The target is 3',5'-cyclic adenosine monophosphate phosphodiesterase CpdA.

Target sequence: MALYTISDLHLGFNVEKPMDIFGDKWKNHCDKIKNNWLEKITDEDTILIAGDISWSLKAEDSVYDLDWINELPGNKIISKGNHDYWWTSISKLNSMYEKTKFLQNNYYTYKEYAICGTRGWICPGANSFTSKDEKIYKRELIRLRLSLEAAKKDNYNSIIVMLHYPPTNEKFEESEFIKVIKEFNVEKVIYGHLHGPVLYGKLFEGNIDGVEYILTSADYLDFNPIKIL

Starting minibinder sequence: NRAKKARLQMLQIEGLDRMFDVDDDGYGEEYIKAFFDKYSEDELIEMMEEGSDEEFVRRFIELFLEVYAEETGGDAEEYKKELLN

The predicted pose of the binder on its target:
């Protein structure tokens, strides 16, 4: 029994997907993900998937992508990304599958760990940050607190956080997300969202102030889920 | 055809990405469903082919905000002013 992660699957099995925004490394990415997954993951394992699951716009079209995930081995915990427009009420999503669960404003468990998280958003100080982003940033901070407080209320002291967005800006400044992560003594944070040339520069990863930050976007992982516990 | 459908989807994603989430539900599933109940794929392809990609993306945002305003009882012109400058 192990805990794995991979994010940014960008599935699109029954909708037209925009191949030109991904580049050549994404060719056959679904097959790469499936083959790597089947090689190492068993039904007893748990897999964290932090956002950008499907290009589907409508909820009914996402079923093709979600069914594909559910048929893979293991217990899946999925959180929302910025391109998951198919995302609907959490009660509807969590009624769909036995082995795939969707995380919003609450937590799930893996052994003694609480799995908490939210989408996140662009952090203040980022080059692209505007006044329009501030409202979303503050809402996502509230959602992260709701998730973490639910775990603490149930006496979980070992916490892993799923974010879709990086918890900081390009300058690695201390965001309110990082402050909350430290406040709750989070052990590990996984995140995705980053693609392309930024992956060749310095990344906010490794042990920083006692918290392990792990970039998990599918292309960064070469479409190969990684073990984190 | 498949090429036109792929281009349409890409431009719709661009339009949705420009509209920001103002609360937990933002521009959620029910508004996306309402939009596609009102505008067929063929109608959207025709609109896409009338002008540039940017012209289509802006028109898509306008039409989506009109549906959103109808569904919420809001003011479509206020939303357009905030998002389209």
């Amino acid at each position: 029994m192990a805990l794995y992660t991979i994010s940014d699957l960008h599935l699109g099995f029954n909708v037209e997907k925009p191949m030109d925004i991904f580049g050549d490394k994404w060719k056959n990415h679904c097959d790469k993900i499936k083959n790597n997954w089947l090689e190492k993951i068993t039904d007893e394992d748990t897999i964290l998937i932090a956002g950008d699951i499907s290009w589907s716009l409508k909820a009914e079209d996402s079923v093709y992508d979600l069914d594909w995930i559910n048929e893979l081995p293991g217990n899946k915990i999925i959180s929302k990304g910025n391109h998951d427009y198919w995302w609907t009420s959490i009660s509807k999503l969590n009624s769909m599958y036995e082995k795939t669960k969707f995380l919003q404003n609450n937590y799930y468990t893996y052994k003694e760990y609480a799995i908490c998280g939210t989408r996140g958003w662009i952090c203040p100080g980022a080059n692209s940050f505007t006044s329009k982003d501030e409202k979303i940033y503050k809402r996502e901070l509230i959602r992260l607190r709701l998730s973490l407080e639910a775990a603490k209320k149930d006496n979980y002291n070992s916490i892993i956080v799923m974010l879709h967005y990086p918890p900081t800006n390009e300058k690695f400044e201390e965001s309110e997300f990082i402050k909350v992560i430290k406040e709750f003594n989070v052990e590990k944070v996984i995140y995705g969202h980053l693609h392309g040339p930024v992956l060749y520069g310095k990344l906010f990863e490794g042990n920083i102030d006692g918290v392990e930050y792990i970039l998990t976007s599918a292309d960064y992982l070469d479409f190969n889920p990684i073990k984190i516990l | 055809n498949r090429a036109k459908k792929a281009r349409l989807q890409m431009l719709q994603i661009e339009g949705l990405d420009r509209m920001f989430d103002v609360d937990d539900d933002g521009y959620g599933e029910e508004y996306i469903k309402a939009f596609f109940d009102k505008y067929s794929e063929d109608e959207l392809i025709e609109m896409m082919e009338e002008g540039s990609d940017e012209e289509f993306v802006r028109r898509f945002i306008e039409l989506f905000l009109e549906v959103y305003a109808e569904e919420t009882g809001g003011d479509a012109e206020e939303y357009k002013k905030e998002l389209l400058n």

All structures and binding effects described here are computed predictions, not laboratory measurements.

With the starting design as our reference, is changing the binder's lysine 5 to arginine and phenylalanine 36 to tyrosine predicted to strengthen or weaken binding? It is predicted to weaken it. In the reference, Lys5 on helix 1 rests against the target's Glu16, and Phe36 on helix 2 against the target's Leu57 and Lys58. Both changes look mild, keeping a positive charge and an aromatic ring, yet the candidate cannot be placed reliably on the target. Neither is kept.

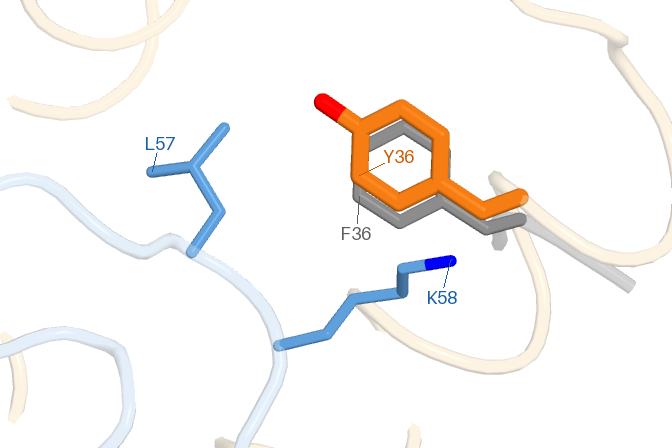
Phenylalanine 36 to tyrosine near the target's Leu57 and Lys58, with the old side chain gray, the new one orange and target residues blue. Only one of the repeated predictions is pictured each time, with dashes for its possible hydrogen bonds; the text goes by what most predictions agree on, which may be fewer bonds.

Is changing the binder's leucine 16 to methionine and glutamate 29 to proline likely to harm binding? No, it is likely neutral. On helix 1, Met16 meets the target's Tyr85 just as leucine does. On helix 2, Pro29 still touches the target's Thr88, but gives up glutamate's hydrogen bond to it and the contact with the target's Ala59. A new salt bridge from the binder's Asp25 to the target's Arg139 may compensate. The reference stays.

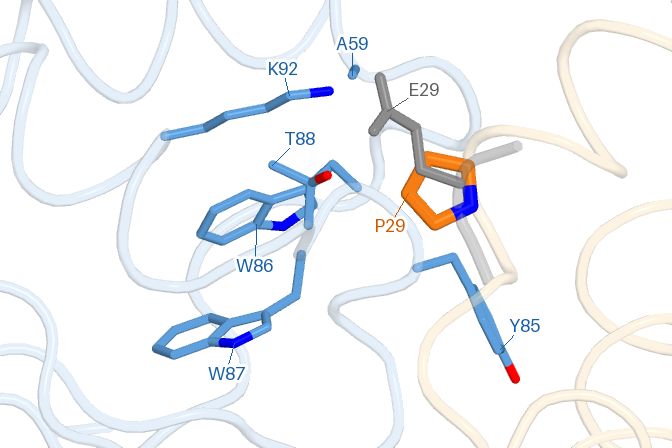
Glutamate 29 to proline, with the target's Ala59, Tyr85 and Thr88.

Can a binder with isoleucine 13 changed to asparagine and aspartate 21 to phenylalanine out-bind the reference? No, it is predicted to fall short. Ile13 on helix 1 lies against the target's Trp55, while Asp21, in a loop, grazes the target's Ile136. A polar amide probably suits the tryptophan ring less well than isoleucine does, but without a trustworthy model of this complex we cannot separate the two changes.

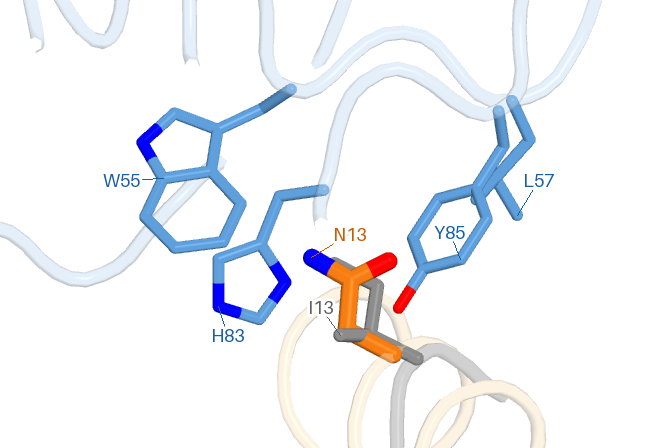
Isoleucine 13 to asparagine, with the target's Trp55, Leu57, His83 and Tyr85.

Should we expect stronger or weaker binding from changing aspartate 21 to glutamate and aspartate 25 to glutamate in the binder's loop? Weaker, by prediction. Asp21 only brushes the target's Ile136, and Asp25 the target's Arg143. Each change keeps the charge and adds a carbon. Such light contacts do not explain the loss, and the candidate's position is too uncertain to tell us more.

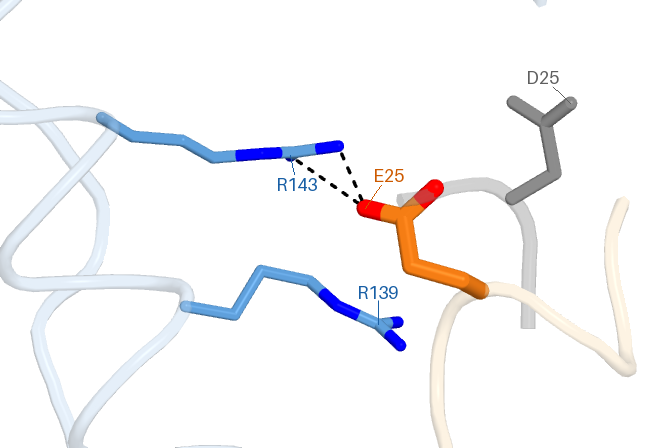
Aspartate 25 to glutamate, with the target's Arg139 and Arg143.

Is changing the binder's lysine 5 to leucine and leucine 16 to isoleucine likely to hurt binding? Yes, likely a great deal, and no dependable binding arrangement emerges. Leu5 removes a positive charge beside the target's Glu16. Ile16 moves a branch closer to the backbone, which could spoil the fit that leucine has against the target's Tyr85. Either change might be responsible.

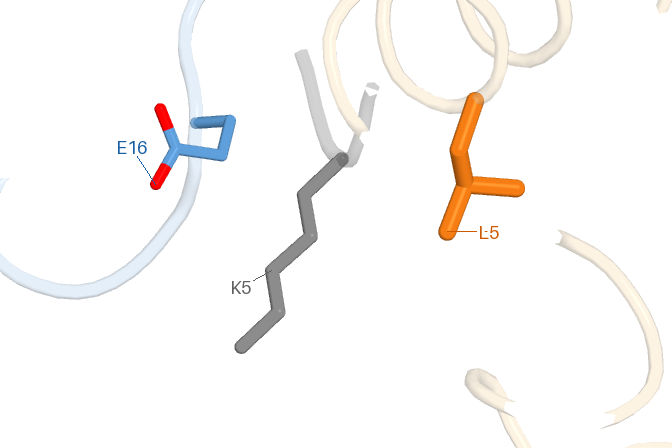
Lysine 5 to leucine near the target's Glu16, with the candidate overlaid on the reference's pose.

Can changing leucine 16 to isoleucine and glutamate 29 to aspartate make the binder outperform the reference? No, its predicted binding falls far short, and its placement is unclear. The shorter Asp29 may not reach the target's Thr88, to which glutamate hydrogen-bonds. Notice that Ile16 has now appeared in two large losses. That suggests shape matters beside the target's Tyr85, although neither candidate tests it alone.

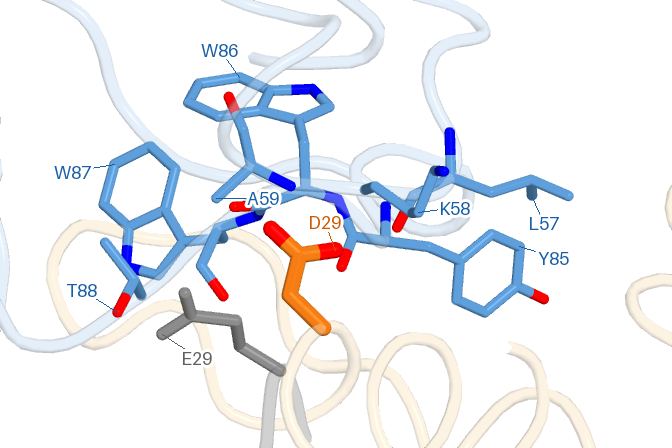
Glutamate 29 to aspartate near the target's Ala59, Tyr85 and Thr88, with the candidate overlaid on the reference's pose.

Does predicted binding rise or fall when we change the binder's methionine 10 to phenylalanine and leucine 16 to tyrosine? It falls. In the reference, Met10 on helix 1 sits against the target's Pro18 and Ile21, and Leu16 against the target's Tyr85. Rigid aromatic rings may be too bulky for these spots, though the modelled complex is too doubtful to show a clash.

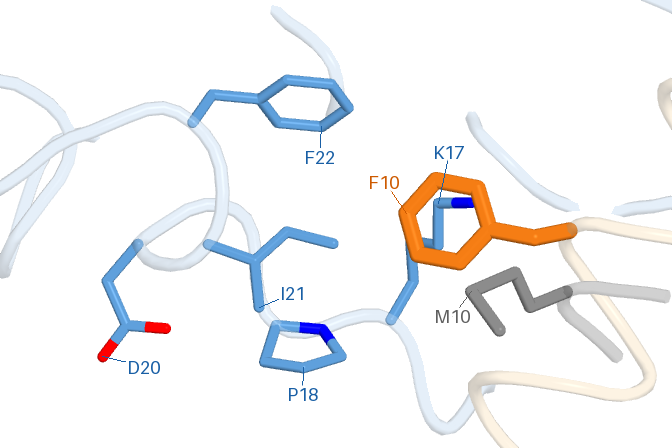
Methionine 10 to phenylalanine, with the target's Pro18, Ile21 and Phe22.

Is binding likely to suffer if we change the binder's aspartate 24 to glutamate and isoleucine 32 to phenylalanine? Yes, it likely does. Asp24, in the loop, forms a salt bridge with the target's Arg143, and Ile32 on helix 2 leans on the target's Tyr85. Both replacements keep the general chemistry but need more room, which may be lacking. The candidate finds no convincing position in which to check this.

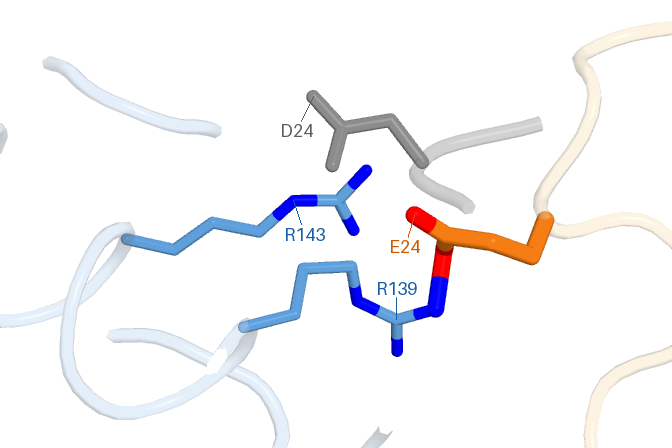
Aspartate 24 to glutamate, with the target's Arg139 and Arg143.

Could a binder with leucine 16 changed to lysine and phenylalanine 36 to lysine beat the reference? No, it is predicted to bind far more weakly, with no well-defined complex. Leu16 normally covers the target's Tyr85, and Phe36 the target's Leu57 and Lys58. Burying charges against nonpolar surfaces is costly, and the binder's new Lys36 might also repel the target's Lys58.

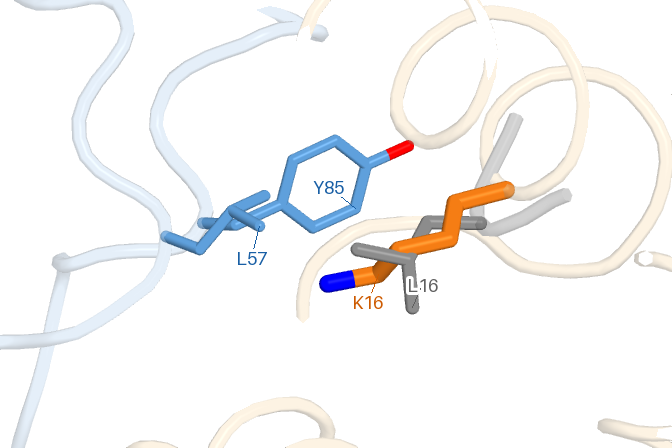
Leucine 16 to lysine, with the target's Leu57 and Tyr85.

Is changing the binder's isoleucine 13 to valine and aspartate 17 to tryptophan predicted to tighten or loosen binding? It is predicted to loosen it greatly. Asp17 on helix 1 hydrogen-bonds to the target's His83 and Tyr85, a role a large indole is unlikely to fill. Valine also offers less surface to the target's Trp55. We infer both costs from the reference, because the candidate has no credible placement.

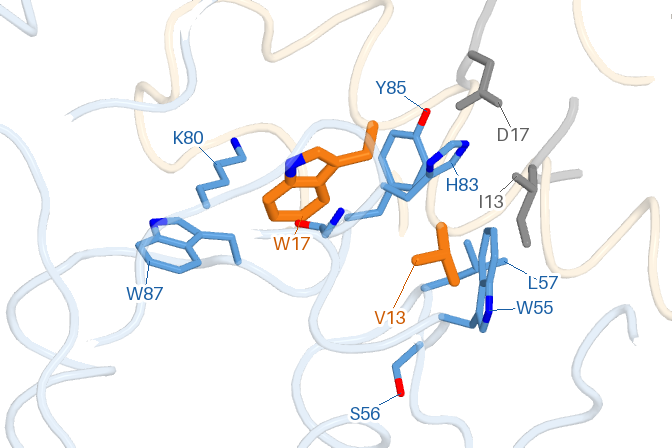
Aspartate 17 to tryptophan and isoleucine 13 to valine near the target's Trp55, His83 and Tyr85, overlaid on the reference's pose.

Is changing the binder's glutamate 29 to alanine and leucine 83 to tyrosine likely to harm binding? No, it is likely to help greatly. Ala29 keeps contact with the target's Thr88 without the hydrogen bond. On helix 5, Tyr83 just reaches the target's Lys132, whereas leucine has no consistent partner. Elsewhere, the binder's Phe20 gains contact with the target's Trp121 and Asp133. Perhaps small, helix-friendly alanine lets the binder settle better, or perhaps tyrosine helps seat it. Both changes enter the new reference.

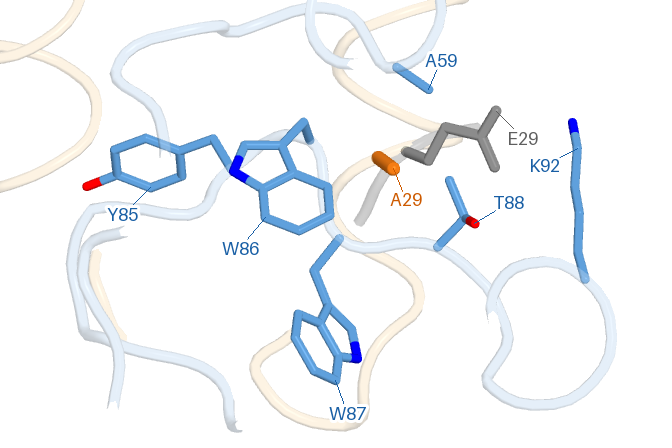
Glutamate 29 to alanine, with the target's Ala59, Tyr85 and Thr88.

Is binding expected to strengthen or weaken if we change the binder's aspartate 24 to glutamate and alanine 29 back to glutamate? It is expected to weaken. In the current reference, Asp24 forms salt bridges with the target's Arg119 and Arg139; Glu24 keeps only the latter. Glu29 regains its hydrogen bond to the target's Thr88, but the binder's Arg2 and Lys5 leave the target's Glu16. The restored bond apparently cannot offset these losses.

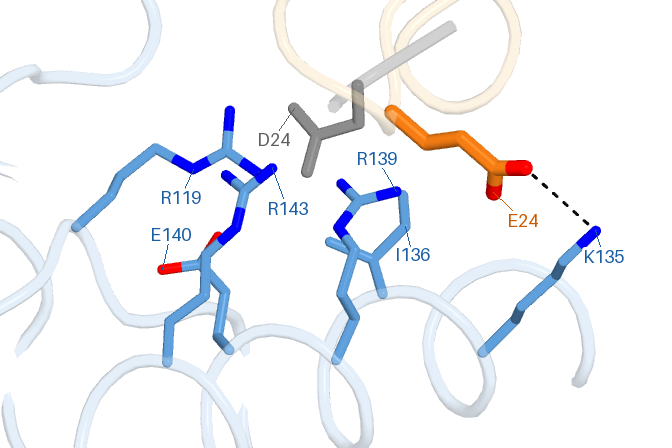
Aspartate 24 to glutamate, with the target's Arg119, Ile136 and Arg139.

Is there likely to be a cost to changing the binder's arginine 2 to tyrosine and aspartate 24 to glutamate? Yes, predicted binding drops steeply. Tyr2 on helix 1 still touches the target's Glu16 but cannot make arginine's salt bridge. Glu24 trades the target's Arg119 and Arg139 for its Lys135, and the binder shifts, its Lys5 and Phe20 losing the target's Glu16 and Lys132, respectively. Disturbing charge pairs at separate sites may let it slide.

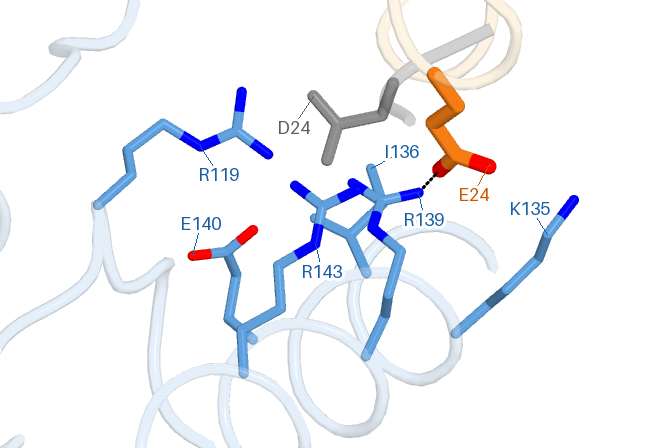
Aspartate 24 to glutamate, with the target's Arg119, Lys135 and Arg139.

Can a binder with lysine 5 changed to arginine and aspartate 24 to phenylalanine out-bind the reference? No, the prediction puts it behind. Arg5 does not hold lysine's contact with the target's Glu16, and Phe24 finds no lasting partner. An uncharged ring cannot replace the salt bridges to the target's Arg119 and Arg139, which plausibly contributes to the loss.

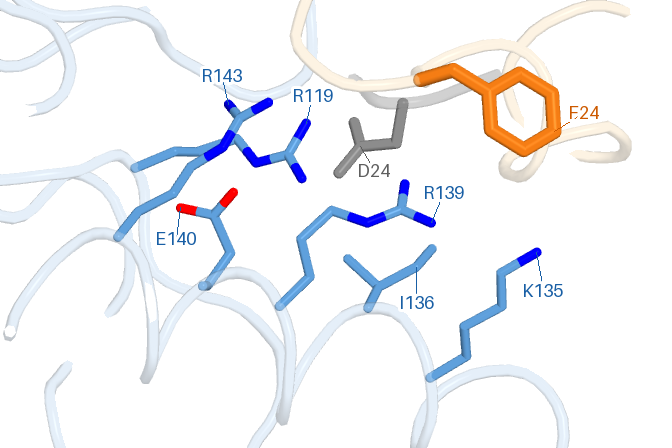
Aspartate 24 to phenylalanine, with the target's Arg119, Ile136 and Arg139.

Does changing the binder's aspartate 25 to leucine and isoleucine 32 to valine strengthen or weaken computed binding? It weakens it sharply, leaving the binder's position unresolved. In the reference, Asp25 pairs with the target's Arg139 and Arg143, while Ile32 nestles against the target's Leu57 and Tyr85. Removing the charge and trimming the nonpolar side chain could each be costly.

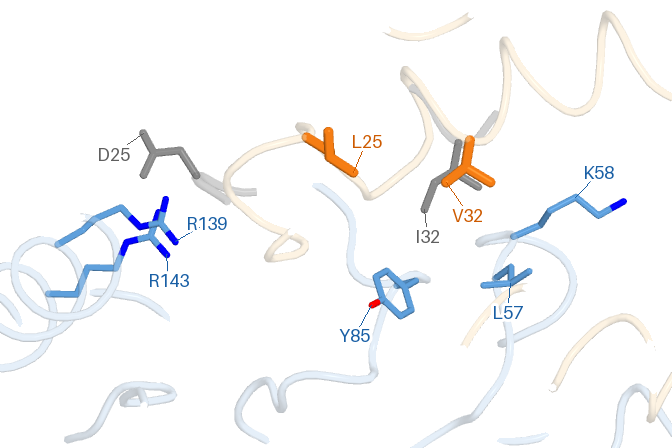
Isoleucine 32 to valine and aspartate 25 to leucine, with the target's Leu57, Tyr85, Arg139 and Arg143.

Is changing the binder's aspartate 21 to glutamate and aspartate 24 to asparagine likely to impair binding? Yes, it likely is. Glu21 only skims the target's Ile136, on which Asp21 rests. Asn24 loses the salt bridges and merely brushes the target's Arg139 and Arg143. Because asparagine is about the size of aspartate, charge seems important here, although contacts along the binder's helices also rearrange.

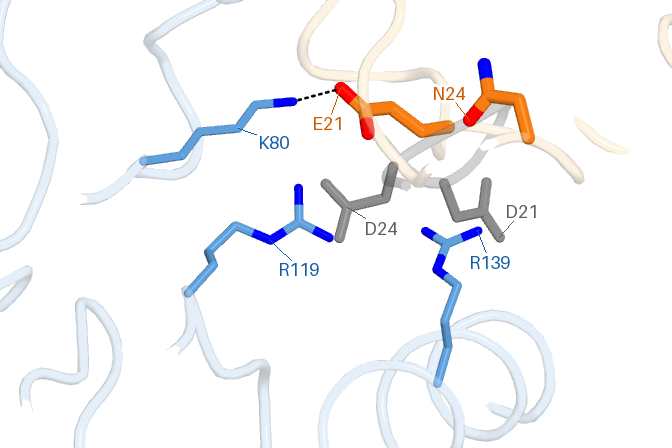
Aspartate 24 to asparagine and aspartate 21 to glutamate near the target's Lys80, Arg119 and Arg139, with the reference overlaid on the candidate's pose.

Can a binder with glutamine 12 changed to methionine and aspartate 23 to methionine out-bind the reference? Yes, it is predicted to. Met12 on helix 1 keeps glutamine's contact with the target's Leu57, now with a nonpolar side chain. In the loop, Asp23 has no regular partner, whereas Met23 reaches the target's Tyr85. Better hydrophobic coverage may outweigh the lost contact between the binder's Asp21 and the target's Ile136. The changes share the credit, and both join the reference.

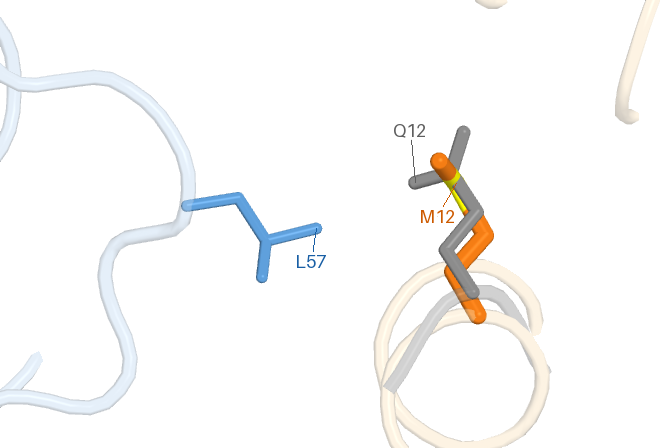
Glutamine 12 to methionine, with the target's Leu57.

Is changing the binder's glutamine 9 to histidine and leucine 16 to methionine predicted to strengthen or weaken binding? It is predicted to weaken it. His9 on helix 1 stays against the target's Val15 and Leu57 but loses glutamine's hydrogen bond to the backbone of the target's Trp55. Met16 retains the target's Tyr85 and adds its Leu57. Since Met16 also appears in a neutral candidate, the missing hydrogen bond is the likelier cause.

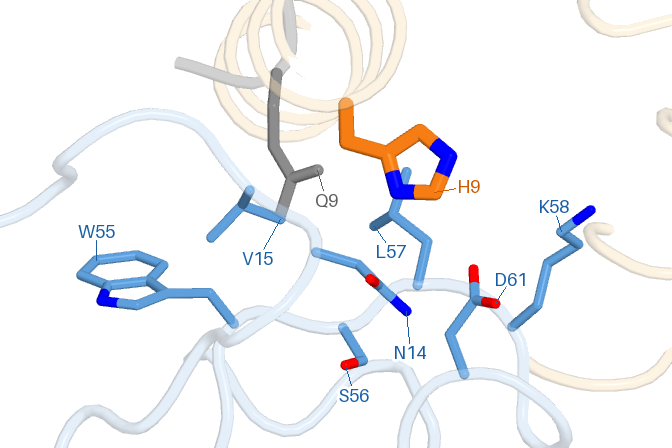
Glutamine 9 to histidine, with the target's Val15, Trp55 and Leu57.

The best design overall therefore carries glutamine 12 to methionine, aspartate 23 to methionine, glutamate 29 to alanine and leucine 83 to tyrosine. It is predicted to bind far better than the start, with a confidently modelled interface.

Final sequence: NRAKKARLQMLMIEGLDRMFDVMDDGYGAEYIKAFFDKYSEDELIEMMEEGSDEEFVRRFIELFLEVYAEETGGDAEEYKKEYLN

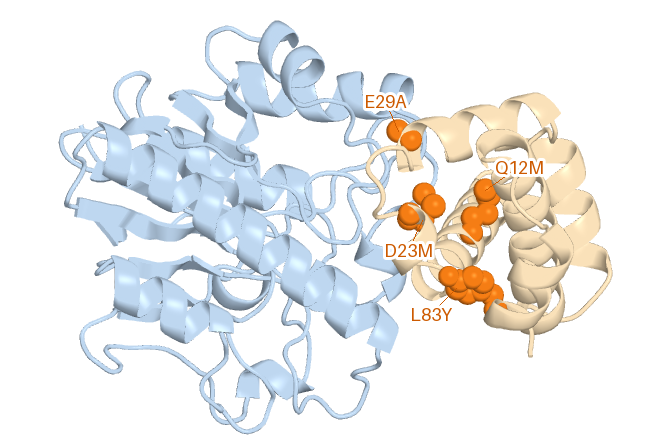
The whole final complex, with the target pale blue, the binder pale orange and side chains that differ from the start as orange spheres.

So what does this target want from a binder? The predictions favor nonpolar cover for its loop residues Trp55, Leu57 and Tyr85, supplied by the binder's Met12, Ile13, Leu16, Met23 and Ile32. They also favor the binder's aromatic Phe20 against the target's Trp121 and Ile136, and its Phe36 against the target's Lys58. The best design sets a small Ala29 by the target's Thr88, and its Glu82 and Tyr83 by the target's Lys132.

Among polar contacts, the predictions favor the binder's Gln9 bonding to the backbone of the target's Trp55, and its Asp17 to the target's His83 and Tyr85. They favor a short acid at binder position 24, facing the target's Arg119 and Arg139, and keeping the binder's Arg2 near the target's Glu16.

They disfavor lengthening or neutralizing the binder's Asp24 or Asp25, replacing its Lys5, Ile13 or Ile32, putting a bulky ring at position 17, and placing isoleucine, tyrosine or lysine at position 16. Because every candidate carries two changes, each preference for a single position remains an inference.